# Shaping an antibody against a cyanobacterial heavy metal transporter

The target is a heavy metal transporter from Cyanobacteriota, possibly just one domain of it. The site spans two helices and the chain's C-terminal tail. Every structure here is computed, and every verdict on binding comes from a prediction rather than a measurement.

Target sequence: MKLQLKVPGMTCGGCVNTITQAIRTVDAKATVQGDPKTKIVSVETQASEAAIKDVITAAGYQVAGAKF

Starting antibody Fv: VH: QVQLVQSGAEVKKPGSSVKVSCKASGGFEVIYLINWVRQAPGQGLEWMGGIFPILDKTNYAQKFQGRVTITADKSTSTAYMELSSLRSEDTAVYYCARRLLPLSPDDHDKFVWGQGTTVTVSS VL: QSVLTQPPSASGTPGQRVTISCSGSSSNIGINDVNWYQQLPGTAPKLLIYDNNKRSSGVPDRFSGSKSGTSASLAISGLQSEDEADYYCAAIDFDTNEGVFGGGIKLTVL

Numbering is sequential along each chain. Antibody residues are marked heavy or light, and all others belong to the target. Each step mutates the running best, initially the starting design, and only predicted gains are carried forward.

## The helical face and the tail

Problem 1. What follows from serine in place of heavy Leu55 and asparagine in place of light Asp51?

Solution. A large predicted loss. The leucine packs against Ala22, and the aspartate forms a salt bridge with Lys67. Removing hydrophobic bulk or negative charge could each hurt, but the variant has no reliable pose to inspect.

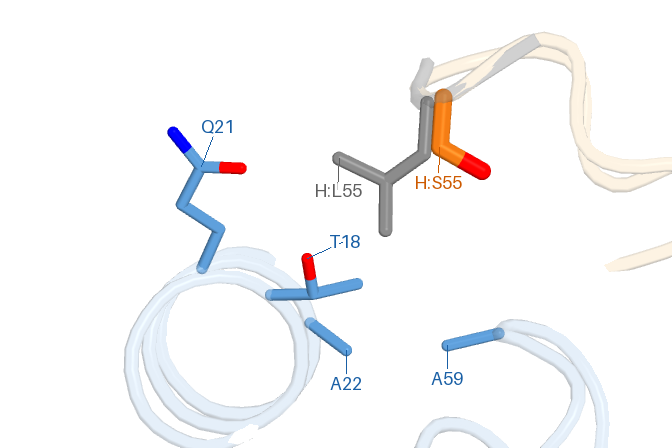
Serine (orange) in place of heavy Leu55 (gray), overlaid on the earlier pose near target Gln21 and Ala22 (blue). Only one of the repeated predictions is pictured each time, with dashes for its possible hydrogen bonds; a bond that most other predictions lack is treated as absent in the text.

Problem 2. How do tyrosine in place of light Ile31, valine in place of light Ile92 and asparagine in place of light Asp95 fare?

Solution. The modelled interaction gets weaker. Tyrosine adds Val63 and valine keeps the old contacts, but asparagine loses a backbone hydrogen bond to Gln62. Heavy-chain packing on Thr25 and Ala58 also thins.

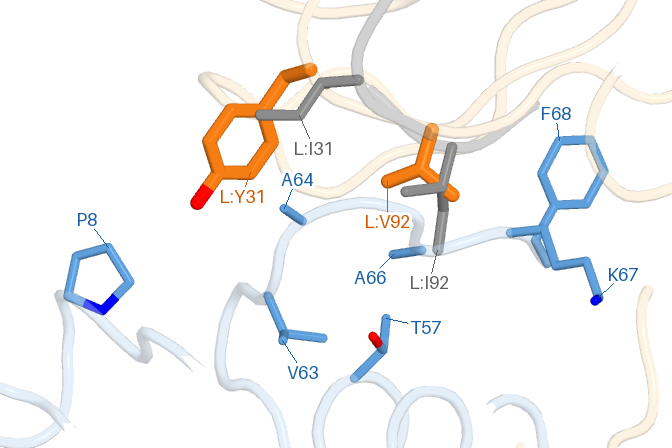
Light Tyr31 and light Val92 with target Val63, Ala64, Ala66 and Phe68.

Problem 3. What about tryptophan in place of heavy Arg99 and methionine in place of light Asp51?

Solution. The pair is predicted to diminish binding sharply. The original residues form salt bridges with Asp54 and Lys67, respectively, which neutral replacements cannot do. That may explain why no dependable pose emerges.

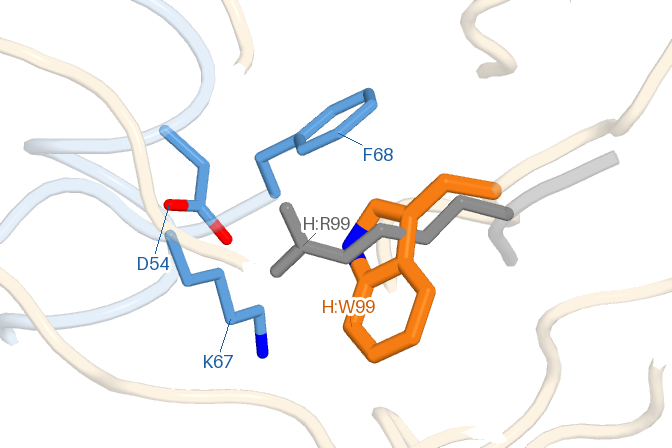
Tryptophan in place of heavy Arg99, with target Asp54, Lys67 and Phe68.

Problem 4. What comes of alanine in place of heavy Pro102 and proline in place of light Asn32?

Solution. This is computed to be unfavorable. Alanine gains a backbone hydrogen bond to Ser48, but the asparagine's bonds to the Gly65 and Ala66 backbone vanish. Proline cannot donate hydrogen bonds, a likely drawback here.

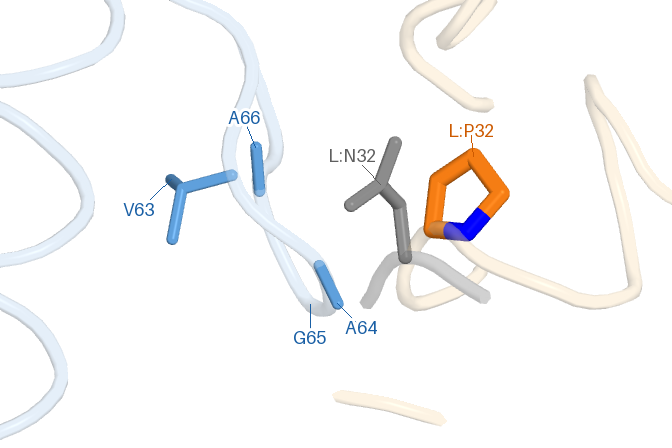
Proline in place of light Asn32, beside target Gly65 and Ala66.

Problem 5. What happens with serine in place of heavy Pro105, tyrosine in place of light Asn32 and histidine in place of light Asp33?

Solution. A predicted loss results. Histidine adds a hydrogen bond to Gly65, but tyrosine only rests against Ala66, without the asparagine's hydrogen bonds. Serine largely lets go of Ser48.

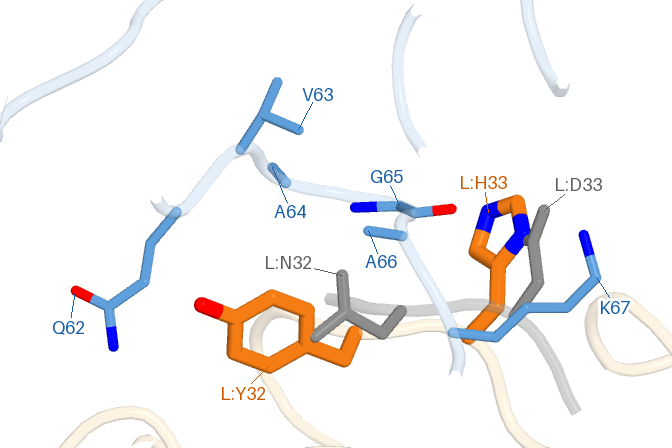
Light Tyr32 and light His33 along target Gly65, Ala66 and Lys67.

Problem 6. How do glycine in place of light Asn32 and tyrosine in place of light Asn97 fare?

Solution. The modelled interaction gets much weaker. Glycine gives up the bonds to Gly65 and Ala66. Tyrosine trades a bond to the Thr57 backbone for contacts from Gly60 to Gln62, which apparently do not compensate.

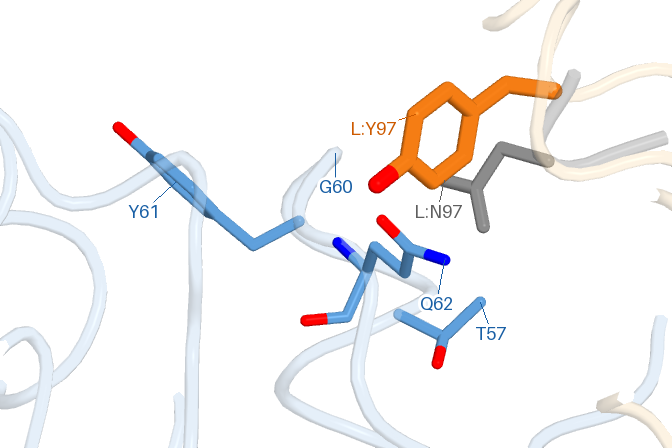
Tyrosine in place of light Asn97, near target Thr57, Gly60, Tyr61 and Gln62.

Problem 7. What follows from tyrosine in place of light Asp33 and proline in place of light Asp95?

Solution. The pair is predicted to boost binding and enters the running best. Tyrosine keeps the backbone pairing with Ala66 and adds packing on Lys67, whose long side chain can suit an aromatic ring. Proline only grazes Gln62, where aspartate makes a backbone hydrogen bond. Neither mutation is tested alone.

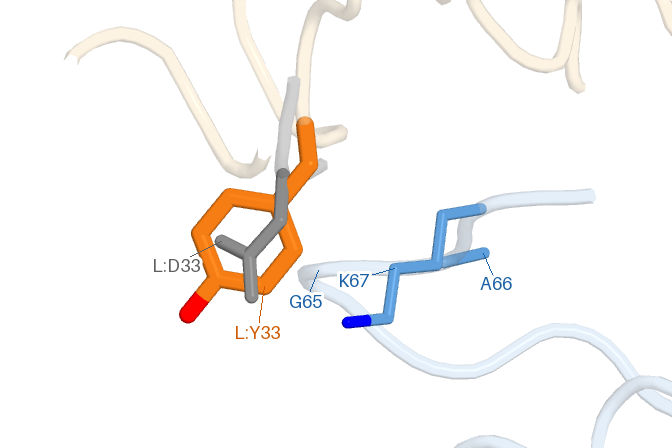
Tyrosine in place of light Asp33, beside target Gly65, Ala66 and Lys67.

## Around the CDR3 loops

Problem 8. What about lysine in place of heavy Pro102 and valine in place of light Pro95?

Solution. Predicted binding is about unchanged. Lysine exchanges contacts with Ser48 and Ala50 for packing and a hydrogen bond at Val26, seemingly an even trade. Valine, like proline, only brushes Gln62.

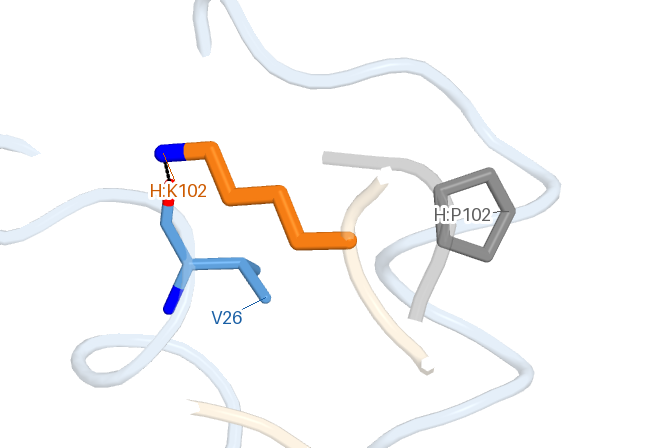
Lysine in place of heavy Pro102 near target Val26, with the old binder overlaid on the new pose.

Problem 9. What comes of tyrosine in place of light Phe94 and isoleucine in place of light Val100?

Solution. This is computed to be roughly neutral. Tyrosine preserves the ring and the contacts with Gln62 and Val63, though not Ala66. Isoleucine, like valine, scarcely reaches Phe68.

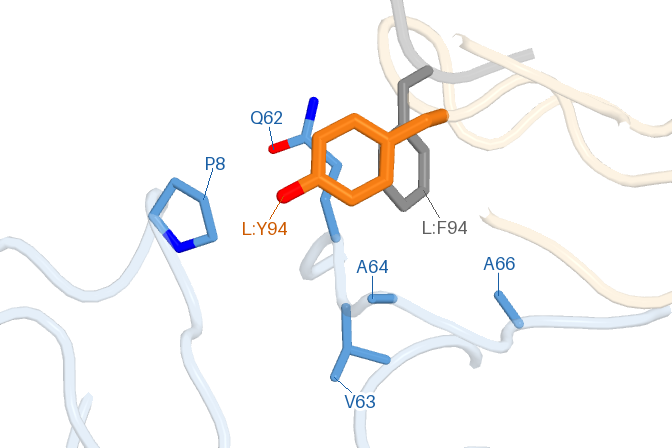
Tyrosine in place of light Phe94, with target Gln62, Val63 and Ala66.

Problem 10. What happens with phenylalanine in place of light Tyr33 and aspartate in place of light Gly99?

Solution. The predicted loss is large, with no trustworthy pose. The tyrosine lies along Gly65 to Lys67, and the glycine sits near Phe68. A charge may fit poorly beside that ring, but the missing hydroxyl could also matter.

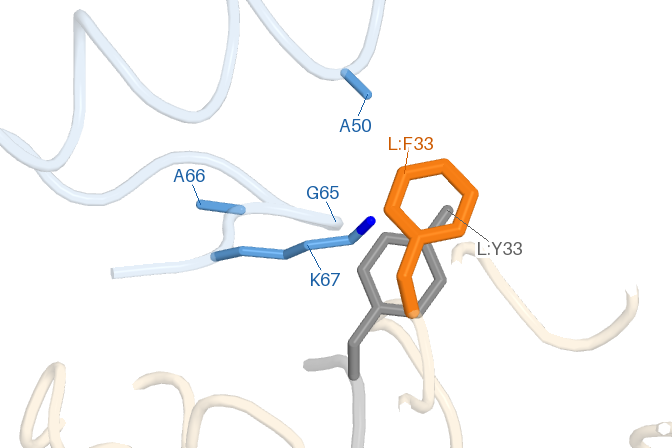
Phenylalanine in place of light Tyr33, with target Gly65, Ala66 and Lys67.

Problem 11. How do lysine in place of heavy Arg99, isoleucine in place of light Asn32 and leucine in place of light Phe94 fare?

Solution. They are computed to be strongly unfavorable. These positions lose the Asp54 salt bridge and their hydrogen bonds to the tail, and the antibody shifts toward Gly14, Asn17 and Arg24. Keeping the positive charge does not rescue this combination.

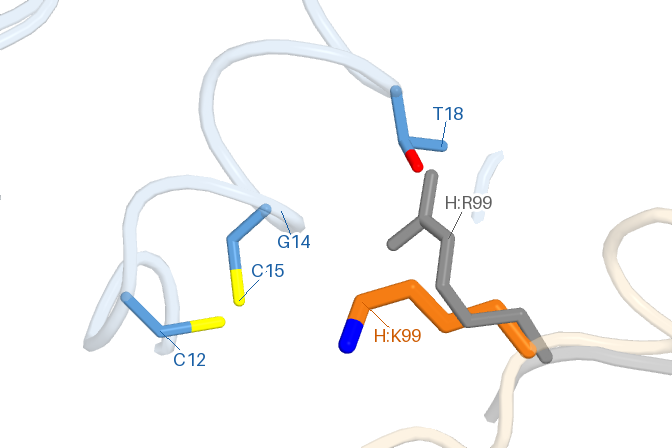
Lysine in place of heavy Arg99 near target Gly14, Cys15 and Thr18, with the old binder overlaid on the new pose.

Problem 12. What follows from lysine in place of heavy Leu101, tyrosine in place of light Phe94 and tyrosine in place of light Asn97?

Solution. A large predicted loss. Lysine abandons the packing on Asp54, light Tyr94 lacks the backbone bond to Gln62, and light Tyr97 leans on Thr57. Since step 9 tolerates light Tyr94, suspicion falls on the other two.

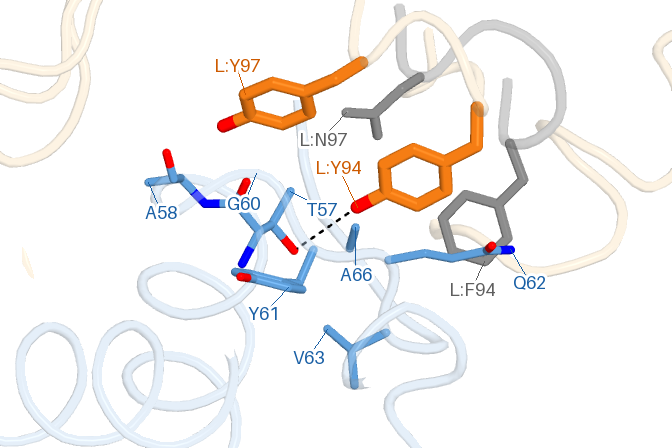
Light Tyr94 and light Tyr97 with target Thr57, Gln62 and Ala66.

Problem 13. What about isoleucine in place of heavy Leu101, glutamate in place of heavy Asp109 and valine in place of light Ile92?

Solution. The modelled interaction holds about steady. Isoleucine adds Ala51, glutamate gains a salt bridge with Lys67, and valine retains Ala66 through Phe68. The contacts do not explain the lack of benefit.

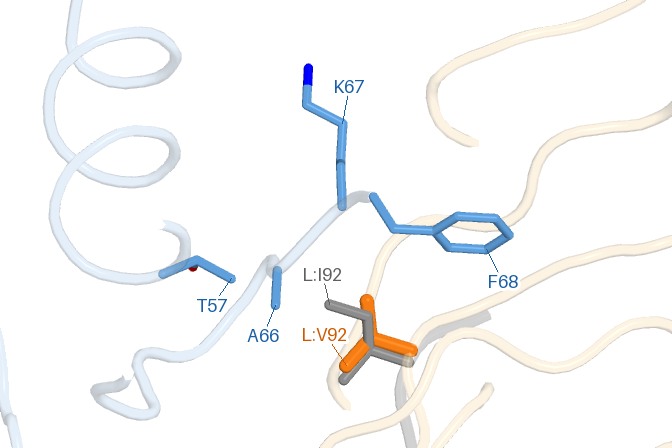
Valine in place of light Ile92, with target Thr57, Ala66 and Phe68.

Problem 14. What comes of isoleucine in place of heavy Leu101 and leucine in place of light Ile92?

Solution. A predicted gain, so both join the running best. Isoleucine extends from Asp54 to Ala51 and Val55, while leucine keeps the tail contacts and reaches Thr57. Different branching probably improves the fit. Step 13 hints that the leucine matters, though its glutamate clouds the comparison.

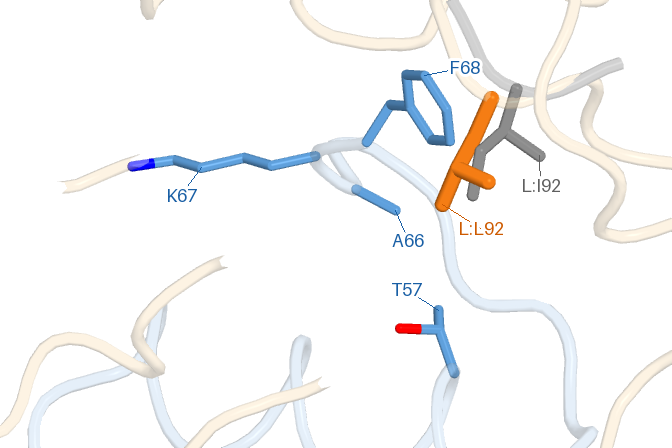
Leucine in place of light Ile92, with target Thr57, Ala66 and Phe68.

## CDR-H2 and the helix end

Problem 15. How do leucine in place of heavy Asn59 and serine in place of light Pro95 fare?

Solution. They are predicted to diminish binding. Leucine finds Gly60 where asparagine has no stable partner, but serine loses the backbone bond that proline now makes to Gln62. Heavy Ile101 also slips off Val55.

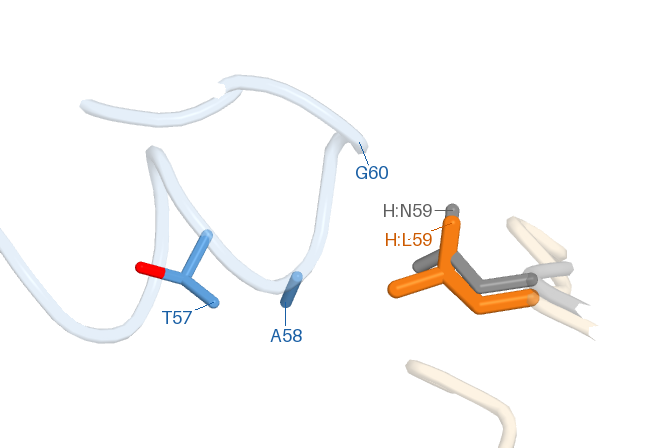
Leucine in place of heavy Asn59, near target Thr57, Ala58 and Gly60.

Problem 16. What happens with isoleucine in place of heavy Lys57, isoleucine in place of heavy Phe111 and proline in place of light Ser56?

Solution. The modelled interaction gets stronger, and the running best takes all three. Heavy Ile57 settles on Ala59, which lysine only skims, plausibly a better nonpolar match. The other two positions hardly meet the target before or after, but could act indirectly.

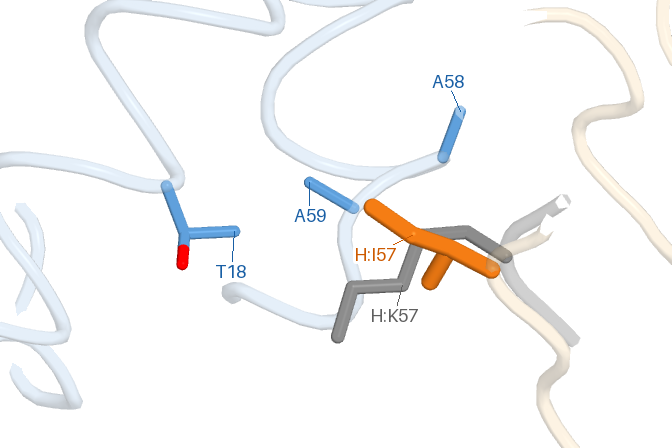
Isoleucine in place of heavy Lys57, near target Thr18, Ala58 and Ala59.

## CDR-L1 and the tail

Problem 17. What follows from aspartate in place of light Tyr33 and isoleucine in place of light Phe94?

Solution. The pair is computed to be highly unfavorable. Aspartate loses the Lys67 packing and Ala66 backbone pairing. Isoleucine holds Gln62 but misses Pro8, Val63 and Ala64, which the broader ring covers.

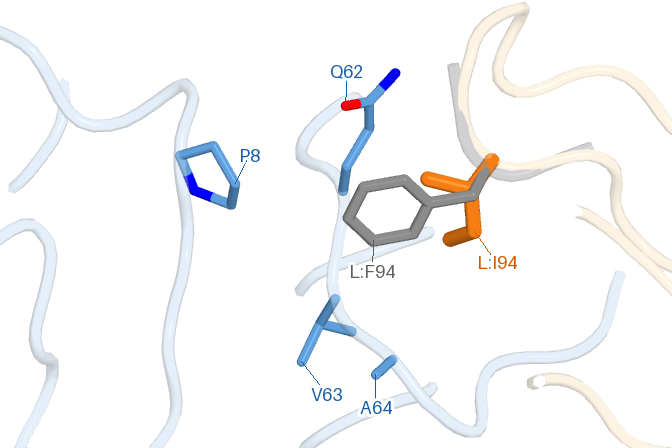
Isoleucine in place of light Phe94, with target Pro8, Gln62, Val63 and Ala64.

Problem 18. What about serine in place of heavy Phe28 and aspartate in place of light Tyr33?

Solution. This brings a predicted loss. The heavy position has no lasting contact either way. Aspartate keeps the Ala66 backbone pairing but stops packing on Gly65 and Lys67, which suggests the ring is useful.

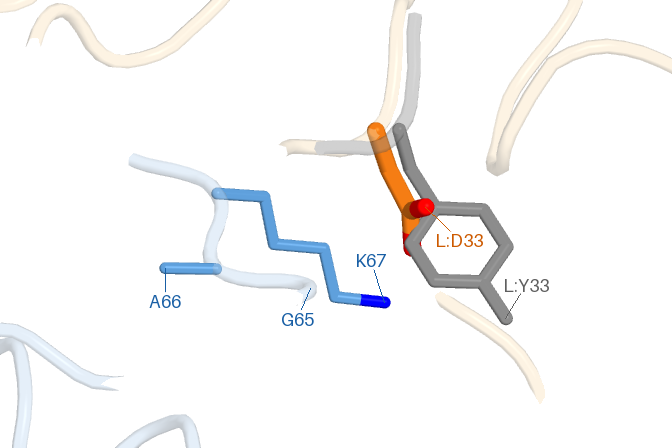
Aspartate in place of light Tyr33, beside target Gly65, Ala66 and Lys67.

## What the target wants

The overall best combines steps 7, 14 and 16, a large predicted gain over the start, with a confidently modelled interface.

Final design: VH: QVQLVQSGAEVKKPGSSVKVSCKASGGFEVIYLINWVRQAPGQGLEWMGGIFPILDITNYAQKFQGRVTITADKSTSTAYMELSSLRSEDTAVYYCARRLIPLSPDDHDKIVWGQGTTVTVSS VL: QSVLTQPPSASGTPGQRVTISCSGSSSNIGINYVNWYQQLPGTAPKLLIYDNNKRPSGVPDRFSGSKSGTSASLAISGLQSEDEADYYCAALDFPTNEGVFGGGIKLTVL

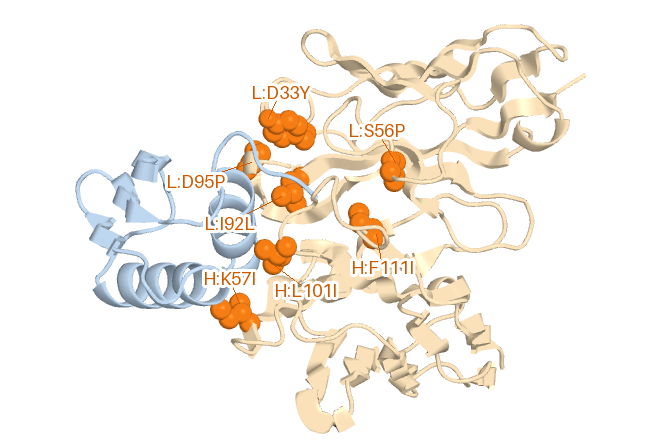
The final complex, with the target pale blue, the binder pale orange and side chains that differ from the start as orange spheres.

Along the tail, the predictions favor hydrogen bonds to the target's backbone, flanked by close packing. Light Asn32 supplies a small polar donor, light Tyr33 covers Gly65 and Lys67, and light Leu92 spans Thr57 and Phe68. Light position 94 appears to prefer an aromatic ring.

On the helices, they favor nonpolar side chains such as heavy Phe52, heavy Leu55, heavy Ile57 and heavy Ile101. They also favor keeping two salt bridges, heavy Arg99 to Asp54 and light Asp51 to Lys67.

Because every step changes several residues, these preferences are inferences. The predictions argue against replacing either bridging residue or light Asn32, and against tyrosine at light 97, aspartate at light 33 or light 99, and aliphatic side chains at light 94.